# Side-chain replacements in a minibinder for a bacterial VTC domain-containing protein

The target is a bacterial VTC domain-containing protein.

Target sequence: MALQAGDDRSLAAEEPECQKKRAHRGAIGEVWMKGPIYQARIERNYQVGVSEDGVAGLWRELSECLPKYGLHPIYEITCVGSVYFDNRDCDLTRYTVINGGRHILVRLRTYENYGESPKPISDYWVEVKIREKERWRKKRFRLHRADLPGFLEGRDGGQSVLDYNQNGVDPEVIRNLYRETQETVLTTGLKPVLLLTYKRMAFQNEIERLCLDWDIQSYHVGTDVYSYDSWKYPIEEPVGKSDKTILELKYPQSSPPAWIADLEKRYPIRETNFSKYVEGMGFLFQGPLKHHKEANSFLRKIEAYRPESQPLG

Starting minibinder sequence: DDDFLDFDDEKSAESFARLLALQLSIKLEDDGDDDLDDDDIEKAIEEMIEGVKPKNKKSILKLVMKLMKKK

In silico complex, binder last:
């Protein structure tokens, strides 16, 4: 996996030149252009009425039908691992469940090929992702595994972080993002709390992306997660497994693309307010975090959860 | 939803304010709004803290404003 073009799974089938092409081809200031350091998207989720066993059939049909809308597969089946942070008071959970579905997510993310043996993690995407109303925005930078202790301890990333993020982005932007994220993590006491793993296939054109996500599993973690060589197959048992398979549609316009209606007619998909993060935190408060002073309040709000806006067309 | 966000002490309020400043910084940078004055920024913050108990709003607003100016 480390030998693939770039570390972004959205470009896994291509060399570094493909990353440059993606950056050039990302029309209209879009995320595909800059190795997704900054993204603004409306996200819609659809629950899919096929089981995990039916995913391969659905993927095949999507591969045949989506090219007429310019959407093509962008990498092989990928195992996504995401470690979400929170603090002792669970402020990020509180913000999400009380504040009308607004989100602040701070996470580390890895990508591994589904069909390969696990390989030691070499790097992480450090991501801050926010939602306000229907729009999601994301900043992220790549962090070599060897630089992670320094990041967590408040040390300057130095030239190593800049070198690892040489993808056409102004070095000062990377330096500021590293510092701003690091300061936030340290001063608010953010630490790992939830590992989410799932499988993903993605299709995209120049402005839209459709991801098929399945096998979504949640794990309670702490800082011990940094010692894992792979997040693809965590050692411990999950605290919960989702019963959902999700199509995640990302698009930049205020209205969804017209082609989604064709998919809604052909396939058993239904728009949903589902959030992997909210479900995963729910599993934690039902189990290992059940004695947290806010656990019952959070569970009640998670069960009533409504994102502030999720357009239905 | 019947609960407002509350904070036990000043340190918890500071932590929350830093998270809000980060969110606002990302939003403003992405929207390309370099010309916003303090009133525009205050209004944006007031919307973000609508669910905070009134007793905490003033101090959180002040903290977020301070953090936004430091960059």
């Amino acid at each position: 996996m480390a030998l693939q073009a770039g570390d972004d799974r959205s470009l896994a089938a291509e060399e570094p030149e493909c990353q440059k092409k993606r950056a050039h081809r990302g029309a209209i200031g879009e995320v595909w252009m800059k190795g997704p350091i900054y993204q603004a998207r409306i996200e819609r989720n659809y629950q899919v009425g096929v089981s995990e066993d039916g995913v391969a059939g659905l993927w095949r049909e999507l591969s045949e039908c989506l090219p007429k809308y310019g959407l093509h597969p962008i990498y092989e089946i990928t195992c996504v691992g995401s470690v979400y942070f929170d603090n002792r008071d669970c402020d990020l959970t509180r913000y999400t469940v009380i504040n009308g579905g607004r989100h602040i997510l701070v996470r580390l993310r890895t990508y591994e090929n589904y069909g390969e043996s696990p390989k030691p993690i070499s790097d992480y995407w450090v991501e801050v992702k926010i939602r306000e109303k229907e729009r999601w925005r994301k900043k992220r930078f790549r962090l070599h595994r060897a630089d992670l202790p320094g990041f967590l301890e408040g040390r300057d990333g130095g030239q190593s972080v800049l070198d690892y993020n040489q993808n056409g982005v102004d070095p000062e932007v990377i330096r500021n993002l590293y510092r701003e994220t690091q300061e936030t993590v340290l001063t608010t006491g953010l630490k790992p709390v939830l590992l989410l793993t799932y499988k993903r296939m993605a299709f995209q054109n120049e402005i839209e992306r459709l991801c098929l996500d399945w096998d979504i599993q949640s794990y309670h973690v702490g800082t011990d997660v940094y010692s894992y060589d792979s997040w693809k197959y965590p050692i411990e048992e999950p605290v919960g497994k989702s019963d959902k398979t999700i199509l995640e549609l990302k698009y930049p316009q205020s209205s969804p693309p017209a082609w989604i209606a064709d998919l809604e007619k052909r396939y058993p998909i239904r728009e949903t307010n589902f959030s992997k993060y909210v479900e995963g935190m729910g599993f934690l408060f039902q189990g290992p975090l059940k004695h947290h002073k806010e656990a019952n309040s959070f569970l009640r709000k998670i069960e009533a959860y409504r994102p502030e806006s999720q357009p239905l067309g | 939803d019947d609960d407002f966000l509350d904070f036990d002490d000043e340190k918890s309020a500071e932590s929350f304010a830093r998270l809000l400043a980060l969110q606002l910084s990302i939003k403003l940078e992405d929207d390309g709004d370099d010309d916003l004055d303090d009133d525009d920024i205050e209004k944006a913050i007031e919307e973000m803290i609508e669910g905070v108990k009134p007793k905490n709003k003033k101090s959180i607003l002040k903290l977020v404003m301070k953090l936004m100016k430091k960059k």

Every structure and binding outcome described here comes from computation rather than experiment.

## The tip of the N-terminal loop

The first mutant, D1E, is predicted to be a neutral change from the starting sequence, which serves as the working design. Binder D1 has no stable contact with the target. Glutamate keeps the negative charge and adds a methylene group, but it only grazes target R300, apparently too little to matter. D1 stays.

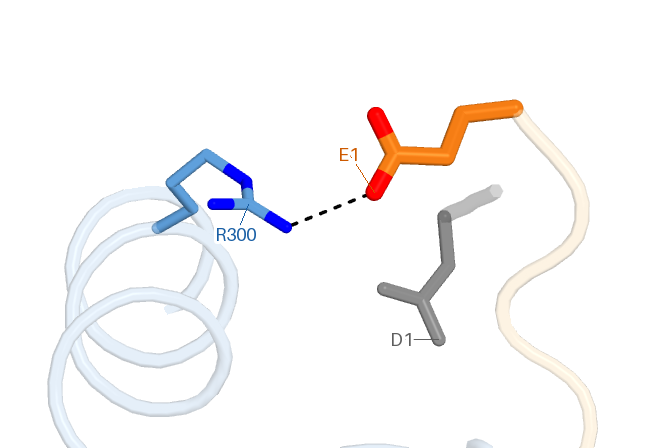
D1E near target R300, with the old binder laid onto the new pose, the old side chain in gray, the new one in orange and the target residue in blue. Dashes in these pictures mark polar contacts in a single prediction; only those that persist from model to model count as bonds in the text.

Benchmarked against the working design, the D2E mutant ranks about equally for predicted binding. Binder D2 brushes target K301, and E2 does the same. The longer acid finds no new partner from this part of the loop, and the replacement is not kept.

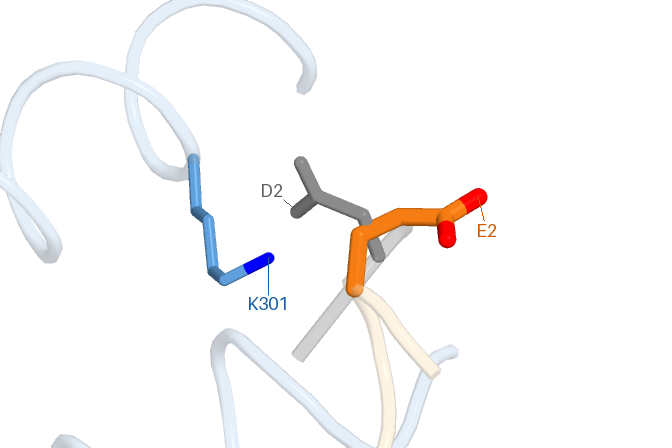
D2E beside target K301.

## The binding face of helix 1

Per the model, binding after L19N moves downward relative to the working design. Binder L19, in helix 1, rests against target L92 and T188. The mutant cannot be placed reliably on the target, so its contacts are unknown. Asparagine is close to leucine in size, which suggests that the trouble is a polar amide on a patch suited to a hydrocarbon side chain. L19 stays.

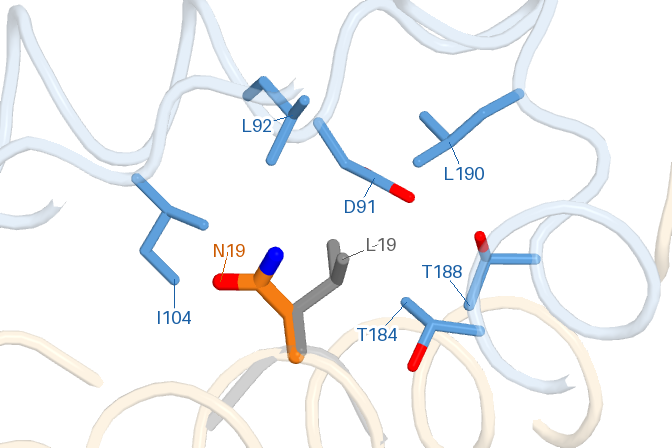
L19N laid onto the earlier design's pose, among target D91, L92, I104, T184, T188 and L190.

Relative to the working design, I26V with E29N seems to leave predicted complex formation about the same. Binder I26 lies against target V128, I130, R137 and K139, all on strands, and the smaller valine reaches the same residues. Nearly a turn along the helix, binder E29 gives up a salt bridge with target K139, while N29 leans on target Y38 and K139.

Elsewhere, the backbone of binder E47 gains a hydrogen bond to target R102, and binder S12 loses its bond to target D89. The replacements may each be harmless, or their effects may cancel. Neither is carried forward.

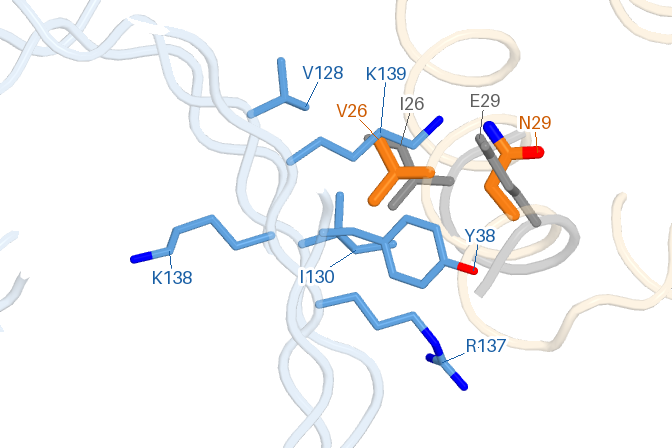
I26V and E29N with target Y38, V128, I130, R137, K138 and K139.

K27P, compared with the working design, is predicted to reduce affinity for the target. Binder K27 lies along target E132 and R137, whereas the proline mutant yields no trustworthy bound structure. Proline lacks the backbone NH that a helix uses for hydrogen bonding, so it may distort this stretch of helix 1 as well as remove the lysine's contacts. The replacement is dropped.

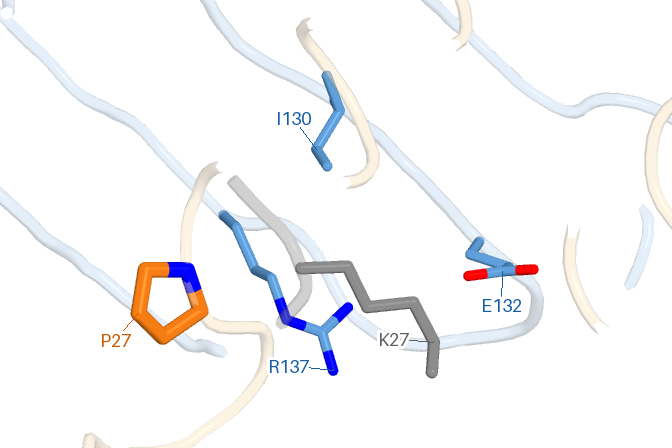
K27P laid onto the earlier design's pose, next to target I130, E132 and R137.

The F16W mutant's modelled grip on the target is about as tight as the working design's. Binder F16 sits against target Y95, and tryptophan keeps that contact while extending to target D91. Meanwhile, binder S12 loses its hydrogen bond to target D89, and binder Q23 stops packing against target Y95. The site appears to accept a larger aromatic ring without net benefit, and F16 stays.

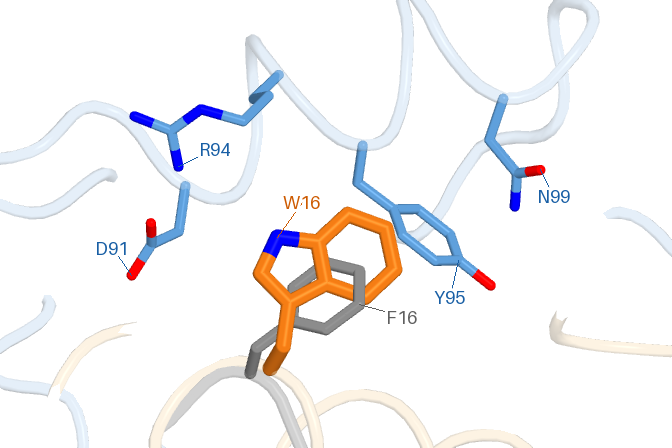
F16W with target D91, R94, Y95 and N99.

The I26K mutant is, by prediction, probably a worse binder than the working design. Binder I26 covers target V128 and I130 and also touches target R137 and K139. With lysine there, the binder's placement becomes uncertain. A likely reason is that a positive charge suits neither the nonpolar surface nor the basic residues beside it, whereas the valine tolerated earlier preserves isoleucine's branched, hydrophobic character. I26 stays.

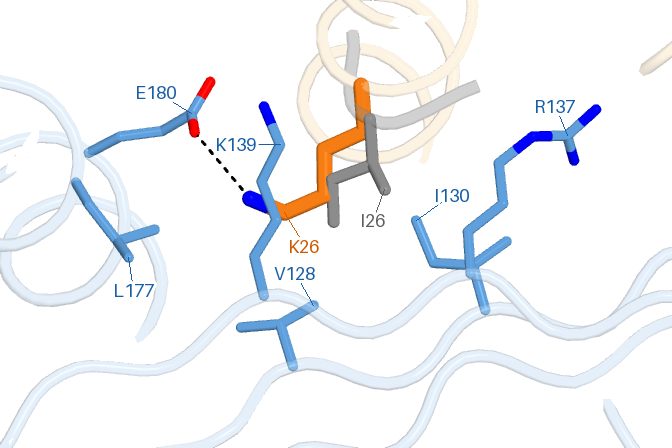
I26K with target V128, I130, R137, K139, L177 and E180.

Set against the working design, the L22F mutant ranks higher for predicted binding. Binder L22 sits between a target strand and a target helix, touching V128 on the former and E180 and T184 on the latter. Phenylalanine keeps these partners and adds target T181, so the ring probably fills space that leucine leaves open.

Binder L19 also gains contact with target D91. Binder E29 comes close to the like-charged target E180, a possible cost that does not erase the gain. L22F enters the working design.

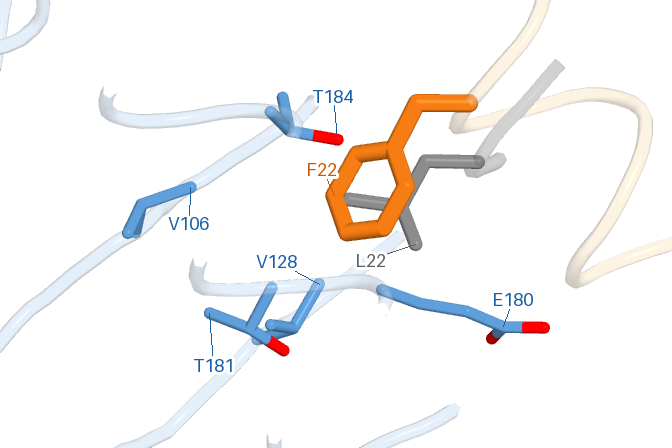
L22F among target V106, V128, E180, T181 and T184.

## The N-terminal loop and helix 2

With L5M, modelled binding moves upward from that of the working design. In that design, binder L5 in the N-terminal loop only skims target R94. Methionine settles against target R94, Y95 and I98, perhaps because its flexible, unbranched chain follows the surface of this target helix more easily.

Backbone hydrogen bonds also appear from binder E47 to target R102 and from binder G51 to target N99, so part of the benefit may arise away from the replacement. L5M is carried forward alongside L22F.

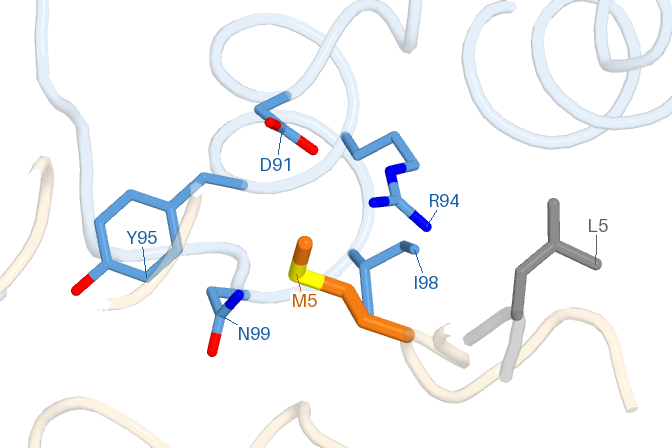
L5M, with the old binder laid onto the new pose, near target D91, R94, Y95, I98 and N99.

Relative to the working design, D6E with E47M seems to strongly disfavor complex formation in the model. Binder D6, in the loop, has a backbone hydrogen bond to target R94, while E6 holds no lasting contact. Binder E47, in helix 2, has a backbone hydrogen bond to target R102, which M47 hardly reaches. Packing is also lost between binder L19 and target D91, and between binder Q23 and target I104.

Because the new residues have the same backbone groups as the old, the lost bonds suggest a shift in how the binder sits. The effect cannot be assigned to either replacement alone, and both are dropped.

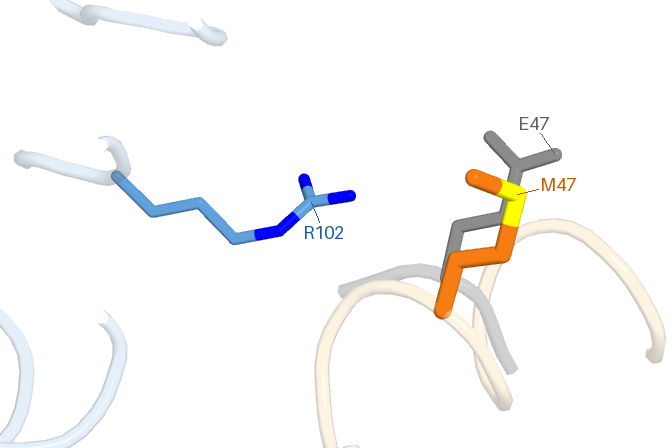
E47M beside target R102.

## Helix 1 across target Y95 and the strands

Q23M with K27I, compared with the working design, is predicted to enhance affinity. Binder Q23 hydrogen-bonds to target Y95 and rests on target I104 and I130. M23 keeps the isoleucine contacts and meets the tyrosine through packing instead. Binder K27 forms a salt bridge with target E132. I27 cannot, but it still touches E132 and also lies against target I130 and R137.

Nearby, binder F22 picks up target I104, binder S25 loses its hydrogen bond to target E180, and binder D30 stops packing against target K139. Better nonpolar coverage around target I130 plausibly outweighs the lost polar bonds, though the share of each replacement is unknown. Both join the working design.

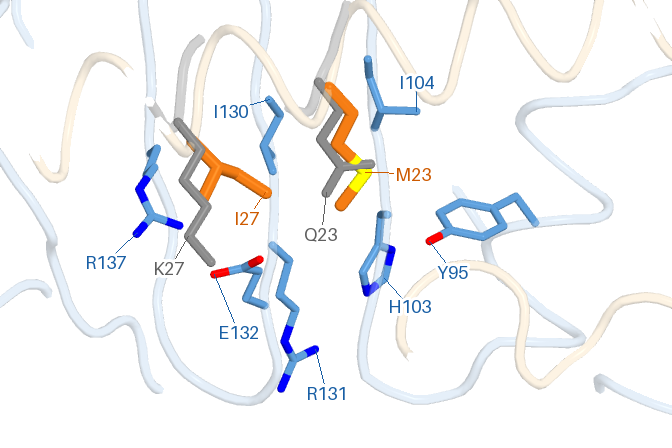
Q23M and K27I with target Y95, H103, I104, I130, R131, E132 and R137.

For the mutant combining L20Y and S25G, the computed grip on the target is far looser than the working design's. Binder L20 and its tyrosine replacement both lie against target Y95. Binder S25 has only a glancing contact with target E180, and G25 has no stable partner. The clearer losses are elsewhere: binder M5 leaves target Y95, binder D6 loses its backbone hydrogen bond to target R94, and binder F22 leaves target I104.

Glycine may destabilize the helix, and the bulkier tyrosine may displace the loop near target Y95, but this mutant does not separate the two possibilities. Neither replacement is kept.

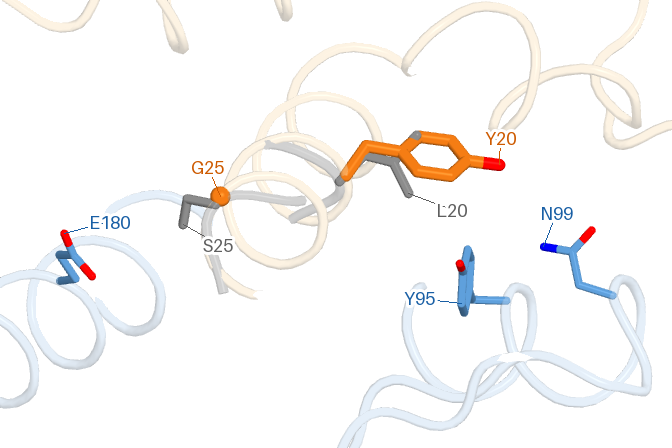
L20Y and S25G with target Y95, N99 and E180.

The F16R mutant is expected to be a far worse binder than the working design. Here binder F16 rests against target D91 and Y95. Arginine still touches Y95 and makes a backbone hydrogen bond with it, but brings a positive charge close to target R94. Binder M5 also loses its packing against target R94, Y95 and I98.

Since tryptophan is tolerated at this position in an earlier design, size alone is an unlikely cause. Charge repulsion and loss of the aromatic ring more plausibly unsettle the neighboring loop. F16 stays.

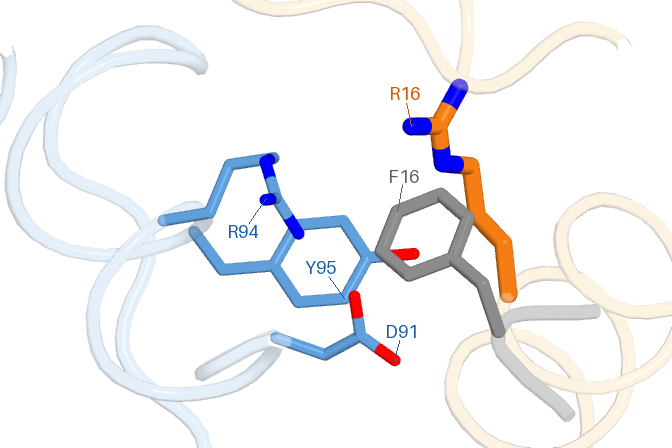
F16R with target D91, R94 and Y95.

Benchmarked against the working design, the D30V mutant ranks higher for predicted binding. Binder D30, near the end of helix 1, forms salt bridges with target R137 and K139. Valine gives these up, stays in contact with R137 and reaches I37 and A40 in a target loop. Binder E29 now touches target I37 too and forms a salt bridge with target K139.

The gain probably comes from covering a nonpolar patch while a neighboring acid takes over some of the charge pairing. It comes even though binder S12 loses its hydrogen bond to target D89, binder F22 parts from target I104, and binder E47 approaches the like-charged target E132. D30V is kept.

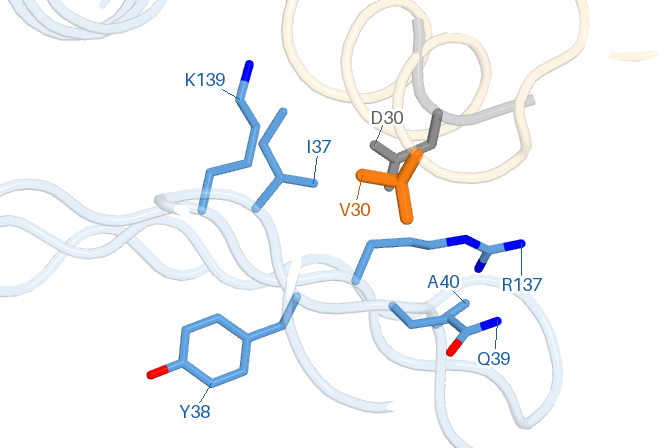
D30V with target I37, Y38, Q39, A40, R137 and K139.

## The whole interface

The best design overall carries L5M, L22F, Q23M, K27I and D30V. Its predicted binding is far better than that of the starting design, and its interface is modelled with confidence.

Final sequence: DDDFMDFDDEKSAESFARLLAFMLSIILEVDGDDDLDDDDIEKAIEEMIEGVKPKNKKSILKLVMKLMKKK

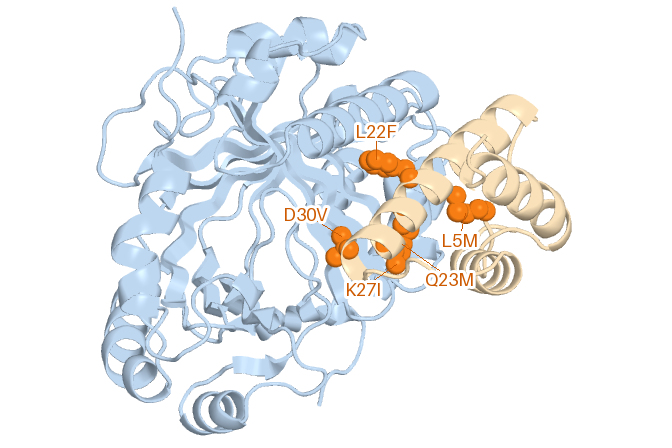
The whole final complex, with the target in pale blue, the binder in pale orange and the side chains that differ from the start as orange spheres.

The predictions favor a continuous hydrophobic face on binder helix 1. At one end, they favor an aromatic residue at position 16 against target Y95, and leucine at 19 against target L92 and T188. Phenylalanine at 22 spans the space from target V128 to T181 and T184. Methionine at 23 and isoleucine at 27, supported only as a pair, gather around target I130 with a branched nonpolar residue at 26. Valine at 30 extends the face to target I37 and A40. Outside the helix, methionine at binder position 5 is favored against target R94, Y95 and I98.

Polar contacts line the edges of the modelled interface. Binder E29 and D31 pair with target K139 and R137, and binder D2, D3 and D8 pair with target R300, K301 and K293, although longer acids at positions 1 and 2 bring no predicted gain. Binder D6 and E47 add backbone hydrogen bonds to target R94 and R102.

The predictions disfavor polar or positively charged replacements within the hydrophobic face, as in L19N, I26K and especially F16R, and they disfavor proline at 27. They also weigh heavily against the pairs L20Y with S25G and D6E with E47M. All the largest predicted losses involve contacts lost between the binder's N-terminal loop and the target around R94, so the favored designs keep that loop seated while extending nonpolar coverage along helix 1.